# Reading the interface between a minibinder and a DUF309 protein

The starting design is a 77-residue minibinder that sits against a largely helical surface of a DUF309 domain-containing protein from Halalkalibacterium halodurans. All structures and binding effects described here come from computation rather than measurement.

Target sequence: MYDEAFHEYLVYFHGFRDYFECHEVLEERWKQDPPGRRKPHWVALIQIAVGLYHERRGNEDGARKMYKNALRLISIEHAPLQELGLDPEKLSALVQNHLDLLGKRPFFDMNLPLAPDVLQYAQAKCREWGGVWGIDSDLTNIQLIEKHSTRDRSQVISERQRQLTLRDEQRKENETRG

Starting binder: MGLIERILDEVERIFEKRGYAYVSPEDVFPFLAKFADNPEVADVIDELYEMLMEYMIGLTDEDIREKIDELRRRARR

Folding the sequences together gives this model.
């Protein structure tokens, strides 16, 4: 099943190692559903990226918490993860490996276990966006590593208002013959 | 005491009981889900879900306290 936000997540995740943007993209997708109908498999994928983000920046406690929670959600969300083109058993094994090695090895990136057609399409989108699929994190890039701390509260407020404006414009476009 | 204030009190209680650094969205989501079909509190529930998602990546404990206080002030008008 094709989902645009999931493919953007895949490009940020593998092509740019921008785990902060992985969180942003899937949070926006996740909140398109009403609060009581939001899908836990999006939270699992977000937590994998956020876990890597925290591990890479040296927050072991945050990483451990995210990996444990992601593993719990993966264990009960096999069907929707498979529908996206992920292998849930391999995904669990990868996250468990990062959890087991946390604090015992230098940081290393993860590559998600994707079905061949999903992988091929995501790699093409990655090339279109100028990314290099499978690139290693640049651990000297502080703006990427500490991206959450380079945004102030004014930027968060402005981004929320921008998102609300975009939703209004999309609704109007659909009403006038989208 | 209004429903919104009771919701905010319970969220704050979860944070205080577990210690802020140890709260994850899954500690709070089951409680929030109880209000899924209540339009009276829908905006507050949505903001709390978003707050929890941002807490995972970088909001501080003080940001959480400030957000809860902001929502209380809005509920009191």
């Amino acid at each position: 099943m094709y989902d645009e936000a999931f493919h953007e997540y895949l490009v940020y995740f593998h092509g740019f190692r921008d785990y902060f943007e992985c969180h942003e993209v899937l949070e926006e997708r996740w909140k398109q559903d009403p609060p009581g109908r939001r899908k836990p498999h999006w939270v699992a994928l977000i937590q994998i990226a956020v876990g890597l983000y925290h591990e890479r920046r040296g927050n072991e406690d945050g990483a451990r918490k995210m990996y444990k929670n992601a593993l719990r959600l993966i264990s009960i969300e096999h069907a929707p993860l498979q529908e996206l083109g992920l292998d849930p058993e391999k995904l669990s094994a990868l996250v468990q490996n990062h959890l087991d090695l946390l604090g015992k090895r230098p940081f290393f990136d993860m590559n998600l276990p994707l079905a061949p057609d999903v992988l091929q399409y995501a790699q093409a989108k990655c090339r279109e966006w100028g990314g290099v699929w499978g690139i290693d994190s640049d651990l000297t890039n502080i703006q990427l590593i500490e991206k959450h701390s380079t945004r102030d509260r004014s930027q968060v407020i402005s981004e929320r208002q921008r998102q609300l404006t975009l939703r209004d414009e999309q609704r109007k476009e659909n009403e006038t013959r989208g | 005491m209004g429903l919104i204030e009771r919701i905010l009190d319970e969220v704050e209680r979860i944070f205080e009981k577990r210690g802020y650094a140890y709260v994850s969205p899954e500690d709070v989501f089951p409680f929030l889900a109880k209000f899924a079909d209540n339009p009276e509190v829908a905006d507050v529930i949505d903001e709390l879900y978003e707050m929890l998602m941002e807490y995972m990546i970088g909001l501080t404990d003080e940001d959480i306290r400030e957000k809860i206080d902001e929502l209380r002030r809005r509920a009191r008008r």

The binder's helix 3 runs from the target's Pro35–Arg38 loop, past Trp30, to a patch formed by Phe20, His23, Val50 and Tyr53. Binder helix 2 meets the target's Trp30, Val43 and Gln47, and the loop before it hydrogen-bonds to the target's Lys65 and Asn69. Each mutant carries one swap in the binder and is compared with the reference, the best design so far.

## 1. F29Y

F29Y is predicted to destabilize the complex severely. Binder Phe29, in helix 2, rests against the target's Trp30 and Val43, whereas the mutant has no reliable placement on the target. The added hydroxyl may suit these nonpolar surroundings poorly.

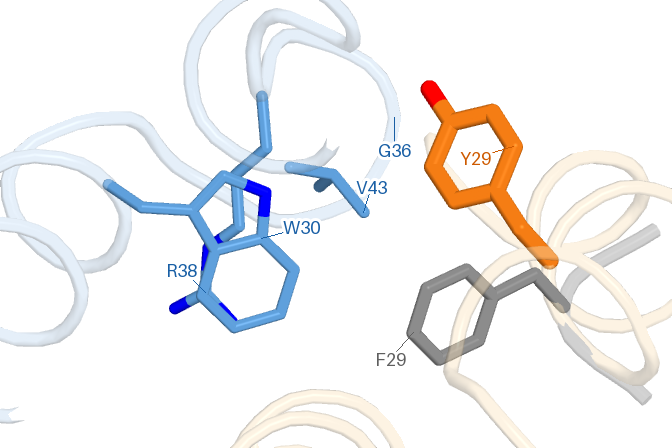
F29Y near target Trp30 and Val43, with the old side chain gray, the new one orange and target residues blue. These views use one predicted model apiece and draw its polar contacts as dashes; the text goes by what most predictions agree on, which may be fewer bonds.

## 2. E26Q

E26Q leaves predicted affinity essentially unchanged. This helix 2 position gives up its hydrogen bond to target Gln47 and leans on target Leu73 instead, while binder Ser24 loses its bond to target Asn69. Gains and losses may cancel, and the starting design remains the reference.

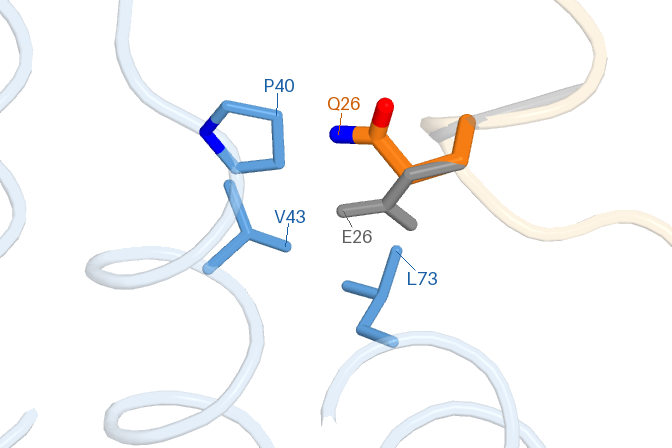
E26Q near target Val43 and Leu73, with the old binder overlaid on the new pose.

## 3. Y49E

With Y49E, predicted affinity increases sharply. In helix 3, binder Tyr49 lies against the target's Trp30 and Pro35 and hydrogen-bonds to the Pro35 backbone. Glutamate keeps both packing partners, bonds to the backbone of target Gly36 instead, and adds a salt bridge to target Arg38. Binder Ala36, Asp46 and Met53 also gain packing. An acid probably complements this arginine-bearing loop, and the mutant becomes the reference.

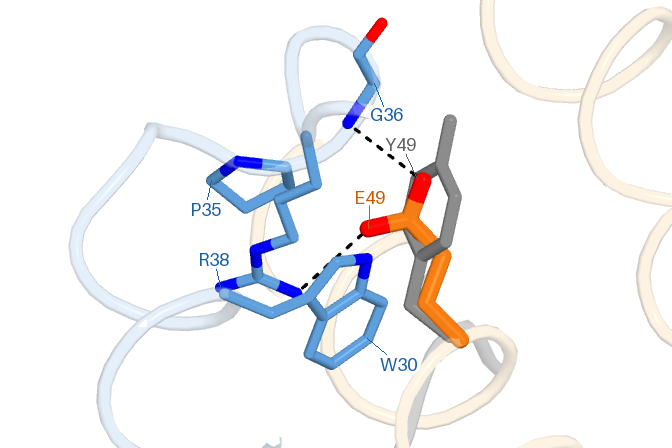
Y49E with target Trp30, Pro35, Gly36 and Arg38, the old binder superimposed on the new pose.

## 4. D46R

D46R is computed to be unfavorable. This helix 3 position still touches target Pro35 but loses its salt bridge to target Arg38. Binder Glu50 switches its own salt bridge from the target's Lys31 to Arg38, which apparently does not make up for reversing a charge beside the basic loop.

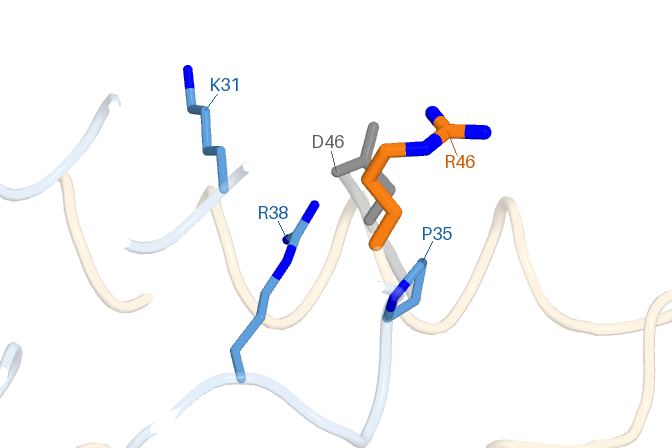
D46R beside target Lys31, Pro35 and Arg38.

## 5. E26H

E26H underperforms in silico. In the current reference, binder Glu26 hydrogen-bonds to target Gln47 and packs against the target's Arg72 and Leu73. Histidine keeps that packing and adds target Asn69, but bonds to Arg72 in place of Gln47, seemingly a poor exchange.

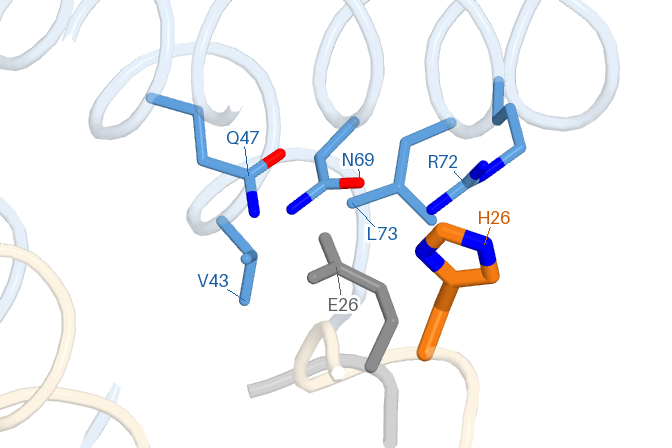
E26H among target Gln47, Asn69, Arg72 and Leu73.

## 6. E26R

E26R is expected to reduce affinity greatly. Arginine forfeits the glutamate's hydrogen bond and packing and puts a positive charge near target Arg72. The binder shifts, with its Pro25 meeting target Val43 as its Met53 leaves that residue. Charge repulsion plausibly contributes.

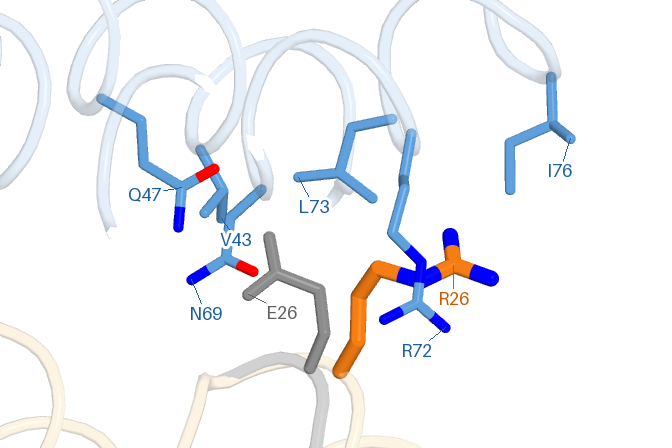
E26R with target Val43, Gln47, Arg72 and Leu73.

## 7. E26Q

E26Q, now on the Y49E background, is predicted to stabilize the complex. This time glutamine keeps the hydrogen bond to target Gln47, adds one to the backbone of target Asn69, and packs against Asn69 and target Leu73. Its amide can donate a hydrogen bond, which a charged glutamate cannot. The same swap was neutral earlier, so its value evidently depends on context. E26Q/Y49E becomes the reference.

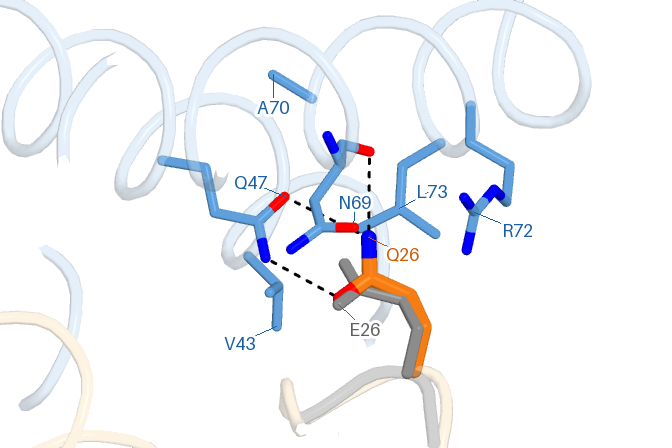
E26Q among target Gln47, Asn69, Arg72 and Leu73.

## 8. I57T

Predicted affinity decreases with I57T. Binder Ile57, at the end of helix 3, nestles against the target's Phe20, His23, Val50 and Tyr53. Threonine no longer reaches Tyr53, and binder Gln26 loses its packing with target Asn69. A smaller, more polar side chain probably fills this patch less well.

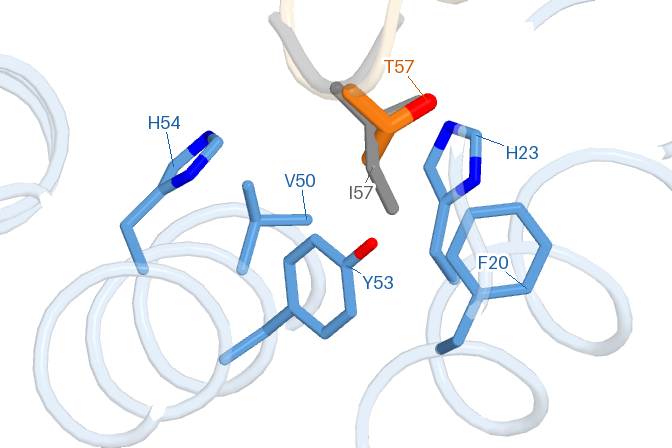
I57T facing target Phe20, His23, Val50 and Tyr53.

## 9. E49R

E49R is computed to be highly unfavorable. Binder Glu49 pairs with target Arg38 and bonds to the backbone of target Gly36, while the mutant yields no trustworthy pose. Repulsion from the basic loop is a likely cause, consistent with the earlier gain from an acid here.

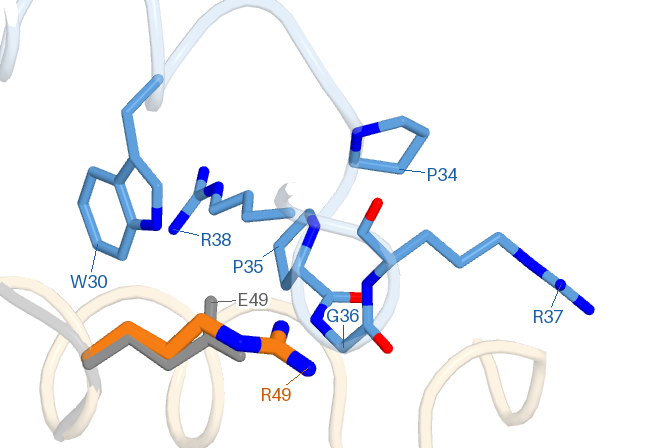
E49R near target Trp30, Gly36 and Arg38, with the mutant overlaid on the earlier design's pose.

## 10. Q26I

Q26I underperforms badly in silico. Isoleucine lies against the target's Arg72 and Leu73, but its side chain cannot hydrogen-bond to target Gln47 or Asn69. A new salt bridge from binder Asp27 to Arg72 does not appear to compensate.

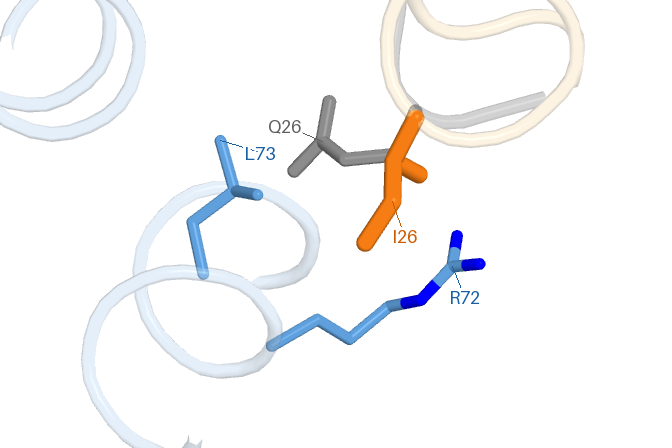
Q26I beside target Arg72 and Leu73, the old binder superimposed on the new pose.

## 11. S24K

For S24K, predicted affinity decreases steeply. Binder Ser24, in the loop before helix 2, hydrogen-bonds to target Asn69. Lysine merely rests against the target's Lys65 and Asn69, and binder Gln26 also loses its bond to the Asn69 backbone. A long, positive side chain seems to disrupt this polar network.

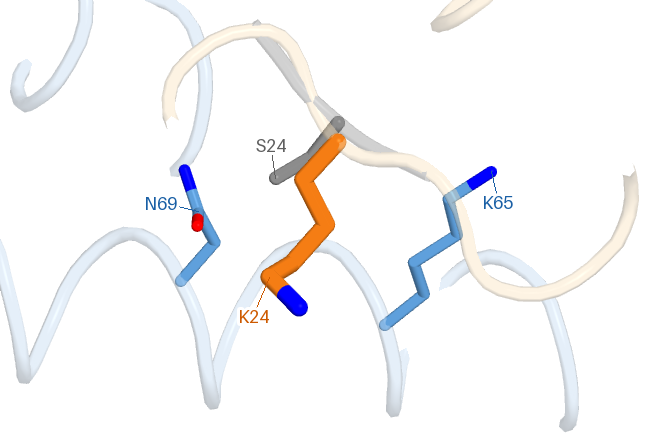
S24K near target Lys65 and Asn69, with the old binder overlaid on the new pose.

## 12. I57Y

I57Y is predicted to destabilize the complex markedly. Tyrosine keeps the isoleucine's partners, reaches target His148 and hydrogen-bonds to target His23. Farther away, however, binder Ser24 trades target Asn69 for Arg72, and binder Gln26 loses its bond to target Gln47. The bulky ring may gain locally at the cost of the overall fit.

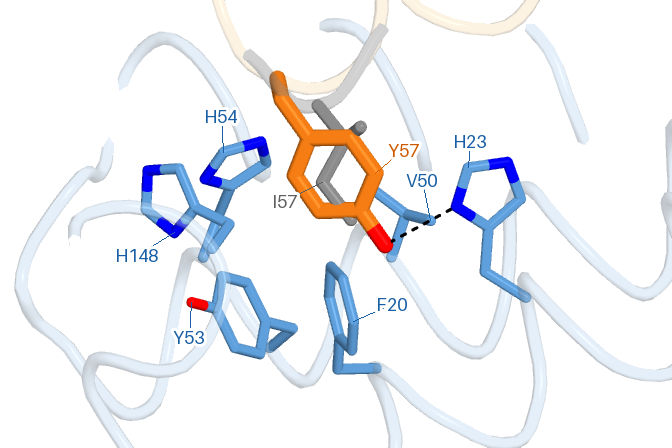
I57Y with target Phe20, His23, Val50, Tyr53 and His148.

## 13. I57M

I57M is expected to reduce affinity. Methionine touches the same target residues as isoleucine, so local contacts do not explain the result. Elsewhere, target Asn69 loses its bond with binder Ser24 and its packing with binder Gln26. Isoleucine's compact, branched shape may seat the binder better.

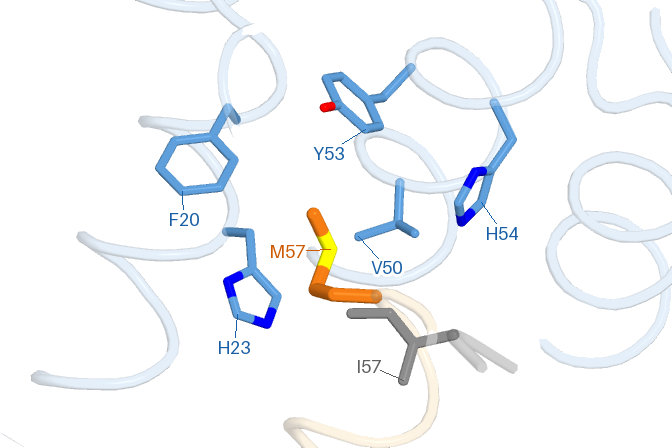
I57M against target Phe20, His23, Val50 and Tyr53.

## 14. V23L

V23L is computed to be unfavorable. This loop position keeps its backbone hydrogen bond to target Lys65, but binder Ala21 loses its own, and binder Gln26 stops packing against target Asn69. Although binder Asp27 gains a salt bridge to target Arg72, leucine may unsettle the loop.

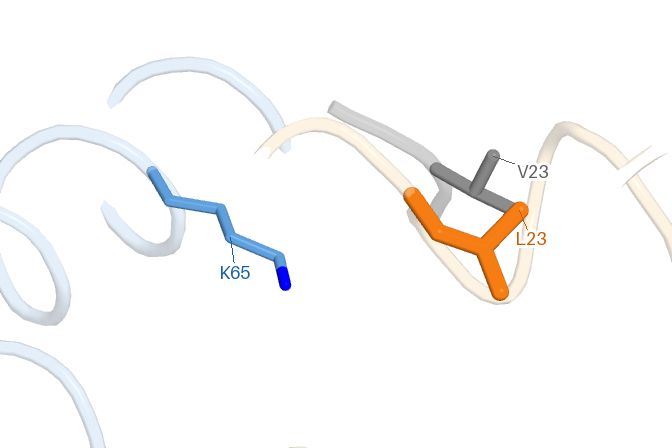
V23L next to target Lys65.

## 15. I45V

I45V performs on a par with the reference in silico. Both side chains, in helix 3, touch target Pro35, so isoleucine's extra carbon seems dispensable. The swap is not carried forward.

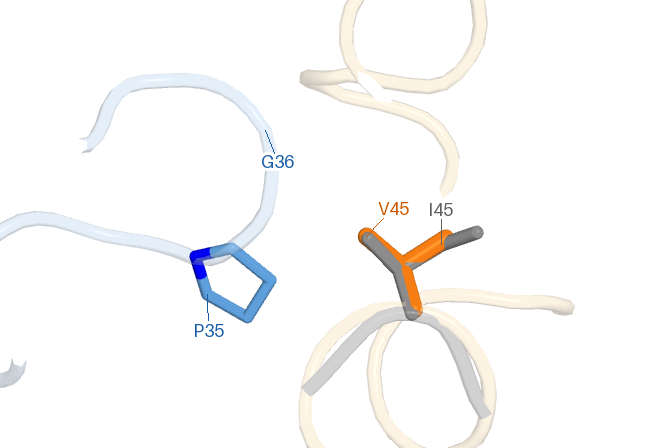
I45V beside target Pro35 and Gly36.

## 16. G58N

G58N is computed to be roughly neutral. Binder Gly58, in the loop after helix 3, has no consistent target partner. Asparagine reaches target Phe20, while binder Gln26 loses its packing with target Asn69, perhaps offsetting the gain. The reference stands.

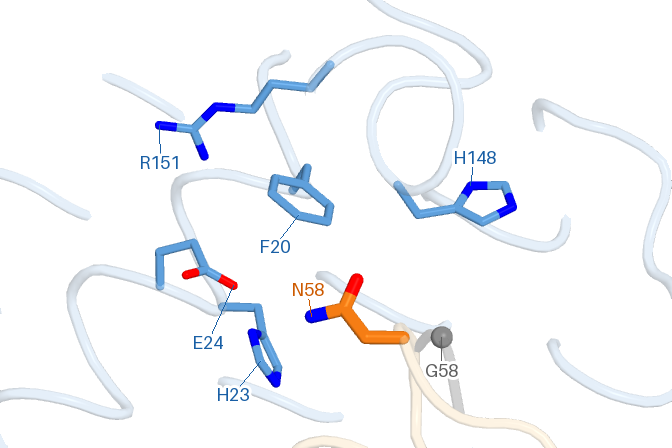
G58N near target Phe20, His23 and His148.

## What the predictions favor

The best design is E26Q/Y49E, which has a confidently modelled interface and far outperforms the start in silico.

Final binder: MGLIERILDEVERIFEKRGYAYVSPQDVFPFLAKFADNPEVADVIDELEEMLMEYMIGLTDEDIREKIDELRRRARR

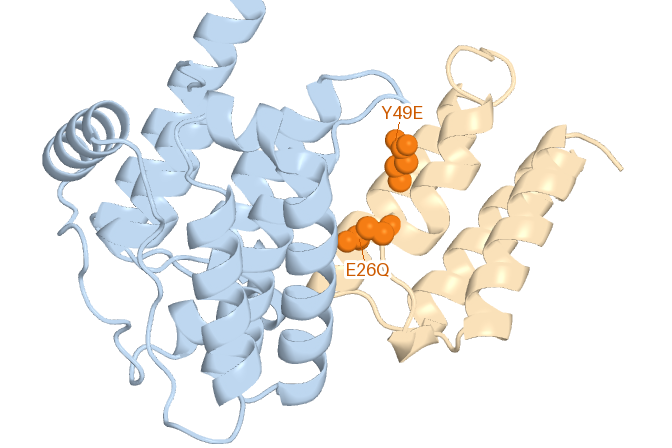
The final complex, with the target pale blue, the binder pale orange and side chains that differ from the start as orange spheres.

The predictions favor acids at binder positions 46 and 49, facing target Arg38, with arginine disfavored at both. Around the target's Gln47 and Asn69, they favor hydrogen-bonding partners: serine at binder position 24 and, once Glu49 is present, glutamine at 26. Lysine at 24 and histidine, arginine or isoleucine at 26 are best avoided.

At the nonpolar sites, shape appears to matter. Binder position 29 prefers phenylalanine to tyrosine against target Trp30, and position 57 prefers isoleucine to threonine, methionine or tyrosine against the target's Phe20 patch. Valine at binder position 23 seems to support the loop's backbone bonds to target Lys65, while positions 45 and 58 tolerate the modest swaps tried. Binder Met53 and Met56 also sit in the interface but are untested. Overall, the models favor matched charges and well-fitting side chains, and disfavor added bulk that disturbs hydrogen bonds elsewhere.